Designing a minibinder against the Anayavirus minor tail protein

The target was the minor tail protein of Anayavirus, possibly a single domain of it.

Target sequence: MTPTAGRIVQFVPPNVSAADAEAEARPALITDVLSASTGLVSLCVFTTTGFAWPQEVAHADTPTPGCWNWPPRV

Starting binder sequence: SLSLIEQKQRALPMIKKRYKLLEDYIKSGGKVVTDDEEDRENIKALVAIPMAANGSSDKKAIKKFAKIIKKNFKTIEKKLKKELQ

Here is the predicted structure of the unmutated complex.
């Protein structure tokens, strides 16, 4: 699936453990696609205290600290 | 690559669209009210992530989430207007 600006994805904060990654995943909006082939993007992460704007975020296939992933389809 | 200011400028209308999709989802009693496939995927992702993270009443959690996004949108909108003066 190709990342495009405006898509809602999951982002895991970098400071959580790998064991907690799935539970700590947060919704984020892709604000910029830096490399479509590698999945490198910039995000707006929706948090309860404000928006975070992590830059140059790498793609992972599953919830992974410091990375974004596609949400599971239902 | 876009600067952070440019990213915020691009993101504001996209964020507004997302919290409006959430509001429509709540008003419809939990139905996805758009025929656009990308919007359908985005709203499903928005509702699934808070429900999994909270483990609580899905409609109350989604409603609170939509209000928080709208509040943060308005804060960023005001800050961006000030920065562009």

All structures and binding effects described here were computed predictions, not measurements.

1. The first substitution was Leu46→Val in the binder's second helix, where leucine rested against target Ile8 and Phe46. The variant was predicted to bind more weakly than the starting design and was dropped. Valine only grazed target Ile8 and no longer reached target Phe46, so it was probably too short to fill the space above this hydrophobic pair.

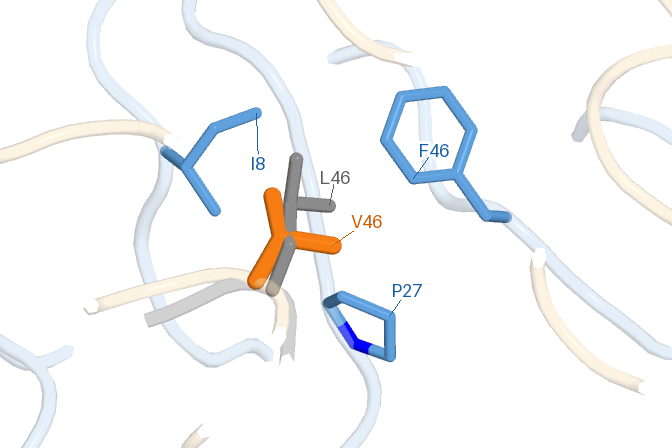
Binder Leu46→Val, with the old side chain in gray, the new one in orange, and target Ile8, Pro27 and Phe46 in blue. Each close-up shows one of several predicted models, with close polar atoms joined by dashes; the discussion ignores those that don't recur across predictions.

2. Ile68→Thr changed a third-helix residue that lay against target Thr48. Next to the starting design, the variant bound about equally well in the model, and it was not kept. Threonine met the neighboring target Thr49 instead, suggesting that this polar loop could accommodate either side chain.

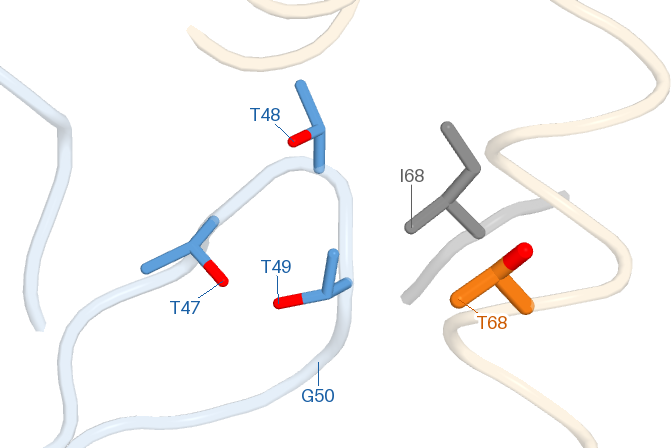
Binder Ile68→Thr beside target Thr47, Thr48, Thr49 and Gly50.

3. This step paired Leu2→Phe, near the binder's amino terminus, with Ala45→Lys in the second helix. Leu2 touched target Asp32 and made a backbone hydrogen bond to it, while Ala45 sat against target Ile8 and Pro71. After these substitutions, the binder was expected to bind more loosely, and both were discarded. Phe2 preserved leucine's contacts, but Lys45 put a positive charge near target Arg7, and binder Asn42 lost its hydrogen bond to the target Ile8 backbone. Repulsion and crowding were plausible causes, although the lysine was not tested alone.

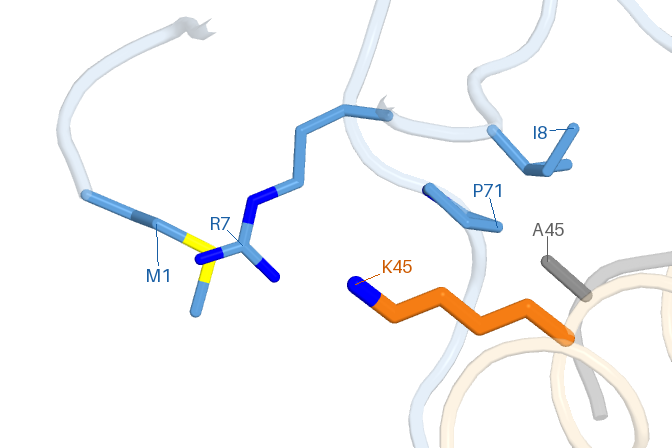
Binder Ala45→Lys with target Met1, Arg7, Ile8 and Pro71.

4. Gln7→Asn and Lys8→Ala in the first helix came with Ala53→Phe in a loop and Phe65→Ala in the third helix. Gln7 hydrogen-bonded to target Thr31 and Gln55, Lys8 leaned on target Trp53, and Phe65 covered target Pro27 and Phe46; Ala53 had no lasting contact. The prediction was a probably neutral change, so the starting design stayed. Asn7 and Ala8 only skimmed the target and Ala65 lost contact, but the new Phe53 settled on target Phe46, Thr47 and Thr48. The added ring may have offset those losses.

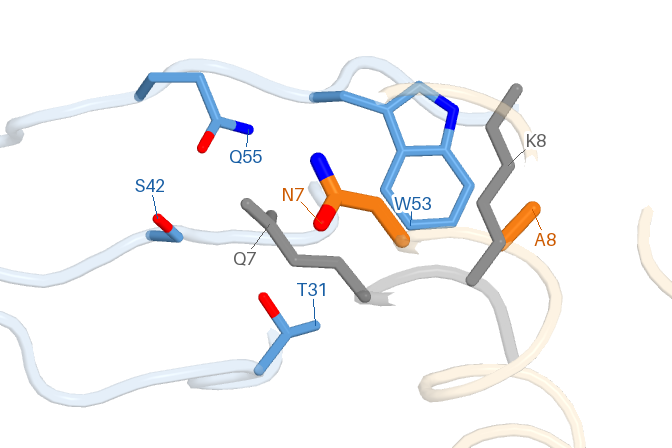
Binder Gln7→Asn and Lys8→Ala near target Thr31, Ser42, Trp53 and Gln55.

5. Next came Leu4→Tyr, Lys8→Glu and Arg18→Tyr in the first helix, together with Ala45→Leu. Leu4 and Lys8 touched target Trp53, and Ala45 touched target Ile8 and Pro71. Arg18 lay across target Gly6, Ile8 and Leu29, hydrogen-bonding to the glycine's backbone. Weaker binding than the starting design was predicted, and the set was dropped. Tyr4, Glu8 and Tyr18 retained most of the old contacts, but Leu45 lost target Ile8, and binder Asn42 again lost its backbone partner. Bulk at position 45 may have disturbed that bond, though the other substitutions could also have contributed.

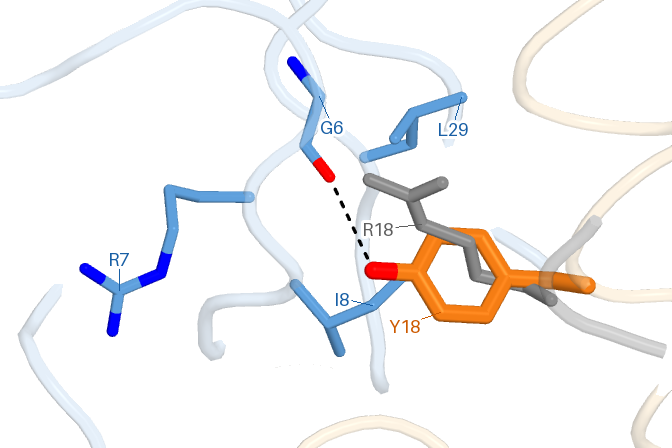
Binder Arg18→Tyr with target Gly6, Arg7, Ile8 and Leu29.

6. Phe73→Trp enlarged a third-helix ring that just brushed target Phe51. Next to the starting design, the variant bound better in the model and became the best design so far. Tryptophan itself still made only glancing contact, but binder Ile76 gained target Trp53 while binder Ile69 lost target Phe51. The benefit may therefore have been indirect, through a shift in how the helix sat.

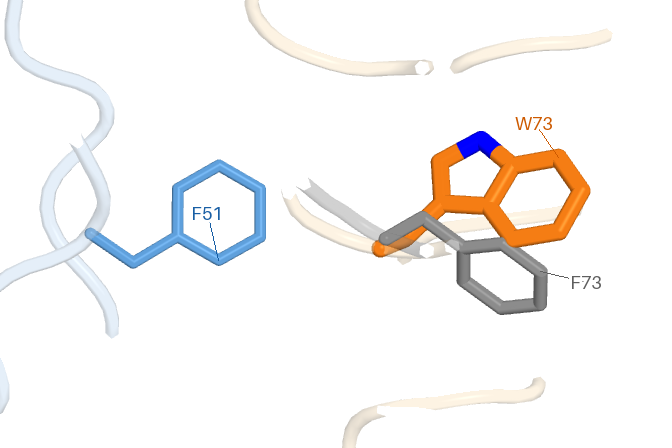
Binder Phe73→Trp beside target Phe51.

7. Asn42→Val replaced the second-helix residue that touched target Ile8 and hydrogen-bonded to its backbone. After this substitution, the binder was expected to bind far more loosely than the best design so far, and it was rejected. No reliable bound arrangement emerged. An asparagine amide can pair with the exposed backbone of a strand, whereas valine's side chain cannot, which probably explained the loss.

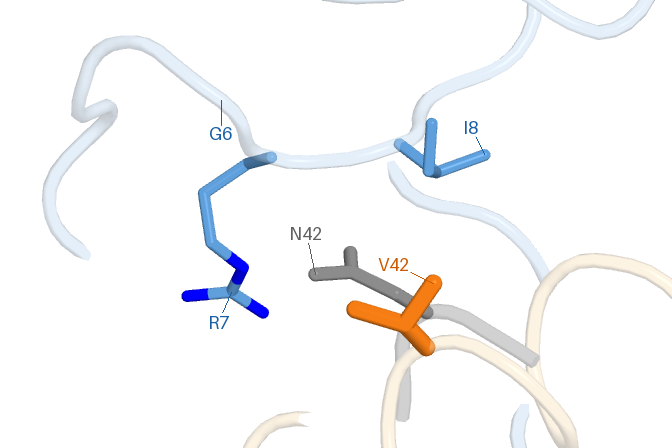
Binder Asn42→Val with target Gly6, Arg7 and Ile8.

8. This step combined Gln7→Arg, Asn42→His, Leu46→Phe and Ile49→Lys. Gln7 bonded to target Gln55 and Asn42 to the target Ile8 backbone. Leu46 covered target Ile8 and Phe46, and the loop residue Ile49 nestled among target Gln10, Arg26 and Pro27. The prediction was a much worse binder, and nothing was kept. The complex was too uncertain for its contacts to be read. Losing the amide, crowding the hydrophobic patch and bringing lysine toward target Arg26 were all possible causes.

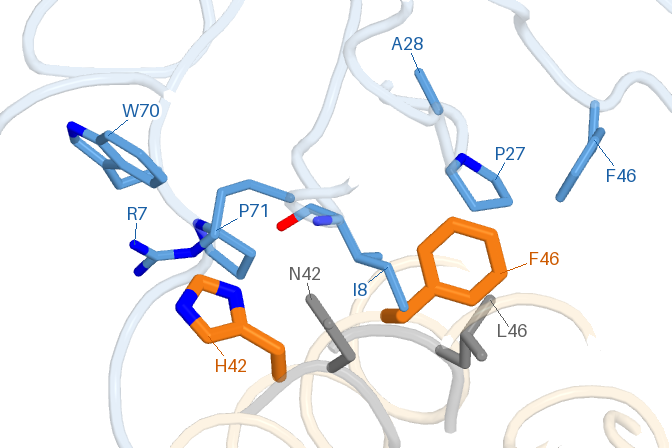
Binder Leu46→Phe and Asn42→His among target Arg7, Ile8, Pro27, Phe46 and Pro71.

9. Leu2→Tyr, Gln7→Glu, Ala11→Phe and Asn42→Gln were made together. In the best design so far, Leu2 grazed target Asp32, Ala11 in the first helix sat against target Trp53, and Gln7 and Asn42 bonded to target Gln55 and Ile8, respectively. The variant was predicted to bind far more weakly and was discarded. It could not be placed on the target with confidence. Glutamine's longer reach may have misplaced the amide, or Phe11 may have crowded target Trp53, but this step could not separate the effects.

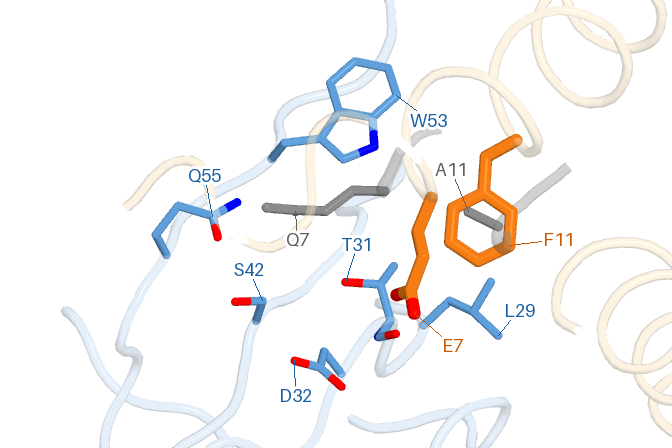
Binder Gln7→Glu and Ala11→Phe near target Leu29, Thr31, Asp32, Trp53 and Gln55.

10. Gln7→His changed only the residue that hydrogen-bonded to target Gln55. Next to the best design so far, the variant had about the same computed binding and was not adopted. Histidine lightly touched target Ser42, Trp53 and Gln55, while binder Ala11 and Met14 gained target Thr31. The original hydrogen bond seemed dispensable, or at least easily compensated.

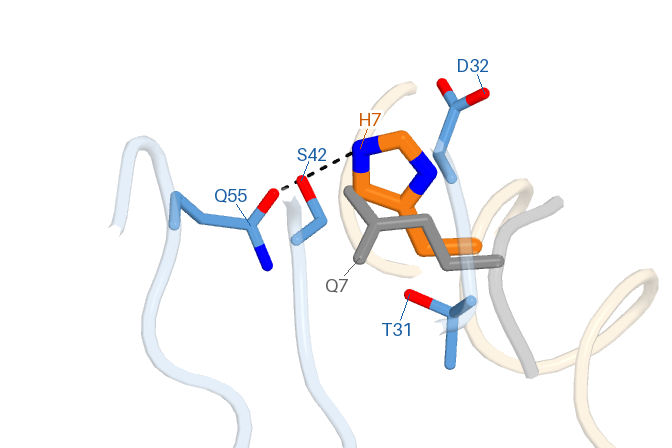
Binder Gln7→His with target Thr31, Asp32, Ser42 and Gln55.

11. Leu46→Ala and Phe65→Ile altered two residues that shared target Phe46, with the leucine also touching target Ile8 and the phenylalanine target Pro27. After the pair, the binder was expected to bind much more loosely, and both were dropped. The model gave no dependable complex. As in step 1, shortening binder residue 46 probably left the hydrophobic patch poorly covered, perhaps compounded here by the loss of the ring.

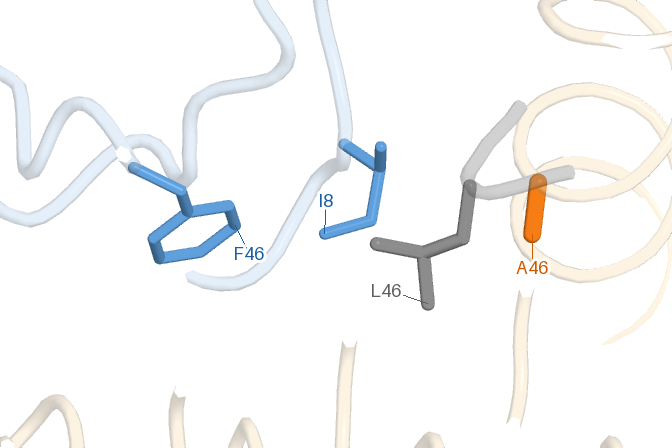
Binder Leu46→Ala beside target Ile8 and Phe46.

12. This step brought Ile15→Gln, Arg18→Val, Lys44→Glu and Phe65→Trp. Ile15, in the first helix, contacted target Phe46 and Phe51, and Arg18 met target Gly6 and Ile8. Lys44, in the second helix, brushed target Val74, while Phe65 covered target Pro27 and Phe46. The computed verdict was a far worse binder, so the set was rejected. Trp65 held the old contacts and Glu44 stayed peripheral, but Val18 kept only target Ile8, and both Gln15 and binder Leu46 lost target Phe46. Uncovering that ring plausibly contributed.

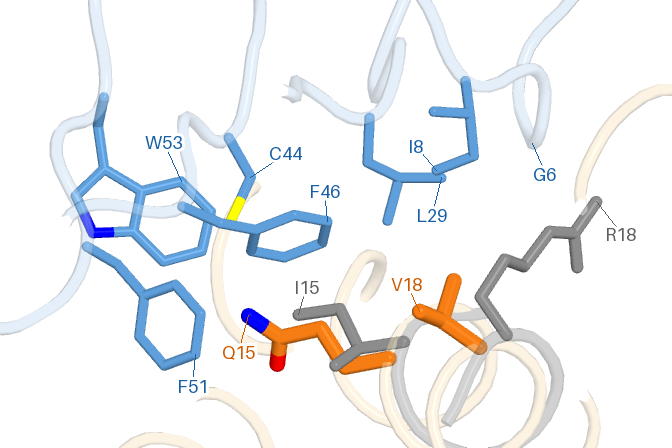
Binder Ile15→Gln and Arg18→Val among target Gly6, Ile8, Leu29, Phe46 and Phe51.

13. Glu41→Arg and Ala45→Leu both fell in the second helix, where Glu41 now only grazed target Arg7 and Ala45 sat on target Ile8 and Pro71. Much weaker binding than the best design so far was predicted, and neither was kept. Arg41 skimmed target Pro71 and Pro72, Leu45 added target Gln10, and binder Glu38 lost target Arg7. Charge reversal near that arginine, extra bulk at position 45, or both may have shifted the helix unfavorably.

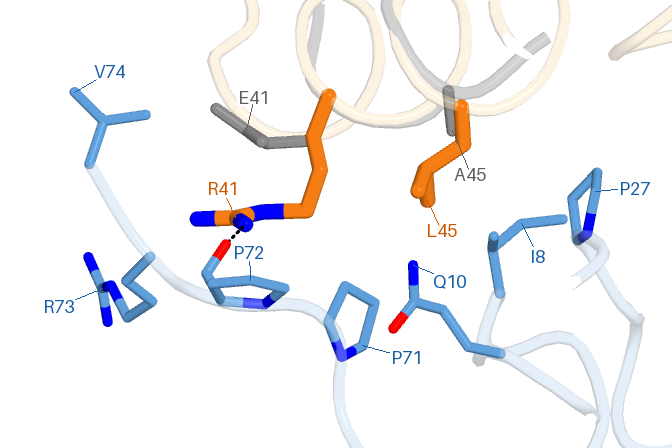
Binder Ala45→Leu and Glu41→Arg, with the old binder overlaid on the new pose, near target Ile8, Gln10, Pro71, Pro72 and Arg73.

14. Ala52→Thr changed a loop residue with no stable target contact, and Ile76→Leu changed a third-helix residue lying on target Phe51 and Trp53. Next to the best design so far, this variant bound better in the model, and both substitutions were carried forward. Thr52 lightly touched target Arg26 and Thr48, Leu76 kept both aromatic partners, and binder Trp73 now rested on target Phe51. A better fit around these rings was plausible, though neither substitution could be credited alone.

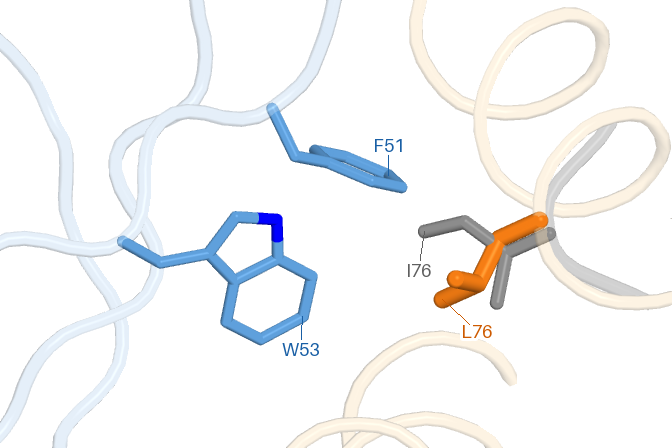
Binder Ile76→Leu beside target Phe51 and Trp53.

15. Arg18→Asp was combined with Ile69→Ala, Trp73→Ala and Lys79→Glu in the third helix. Arg18 bonded to the target Gly6 backbone and touched target Ile8 and Leu29. Ile69 met target Phe46, Trp73 met target Phe51, and Lys79 had no persistent partner. After these substitutions, the binder was expected to bind more tightly, and it became the best design so far. Ala69 still reached target Phe46, but Asp18 and Ala73 made only faint contacts and Glu79 no steady one. Elsewhere, binder Leu2 regained its backbone bond to target Asp32, while binder Leu46 lost target Phe46. These contacts did not readily explain the gain.

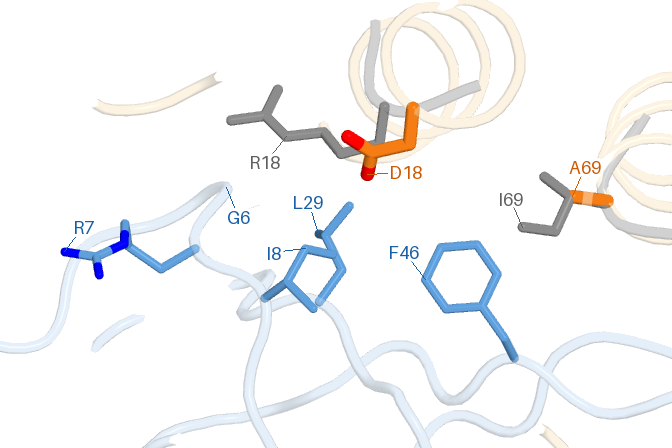
Binder Arg18→Asp and Ile69→Ala with target Gly6, Arg7, Ile8, Leu29 and Phe46.

16. Leu2→Ala shortened the loop residue that touched target Asp32 and made a backbone hydrogen bond to it. The prediction was a probably neutral change, and leucine stayed. Ala2 made no lasting contact, but binder Gln7 gained a hydrogen bond to the target Leu43 backbone and a contact with target Trp53. The amino terminus seemed to contribute little that could not be replaced.

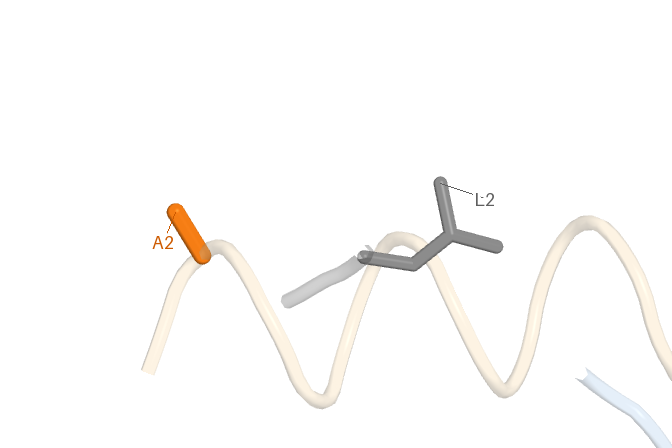
Binder Leu2→Ala, with the old binder overlaid on the new pose and no target residue near enough to be drawn.

The best design overall came from step 15 and was predicted to bind far better than the start, with a confidently modelled interface. Its net substitutions were Arg18→Asp, Ala52→Thr, Ile69→Ala, Phe73→Ala, Ile76→Leu and Lys79→Glu.

Final binder sequence: SLSLIEQKQRALPMIKKDYKLLEDYIKSGGKVVTDDEEDRENIKALVAIPMTANGSSDKKAIKKFAKIAKKNAKTLEKELKKELQ

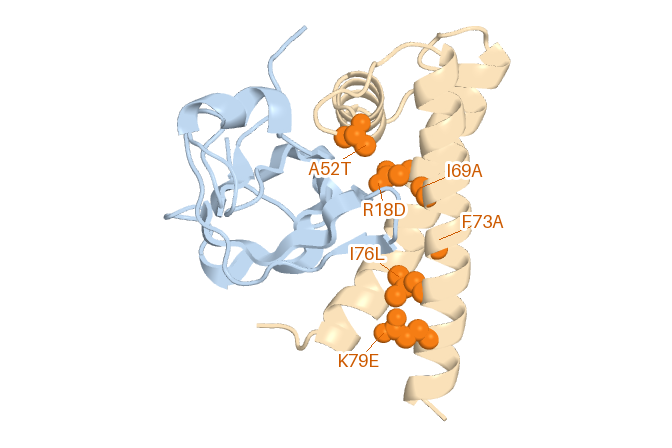
The final complex, with the target in pale blue, the binder in pale orange, and side chains that differ from the start as orange spheres.

The predictions favored a binder that covered the target's hydrophobic surface and hydrogen-bonded to its exposed backbone. The clearest preferences, each backed by a single substitution, were binder Asn42 for the target Ile8 backbone and a leucine-sized side chain at binder position 46. Evidence from combined substitutions also favored a small Ala45 and hydrophobic Ile15 and Ile49. In the final model, binder Phe65 covered target Pro27 and Phe46, Leu76 spanned target Phe51 and Trp53, and Leu4, Lys8 and Ala11 also met that tryptophan.

Binder positions 2, 7 and 68 tolerated some change, and large side chains at 18, 69 and 73 were not required. The predictions argued against replacing binder Asn42 or shrinking Leu46 and, less directly, against bulk at 45, a polar residue at 15, or positive charge at 41, 45 or 49, near the target's arginines.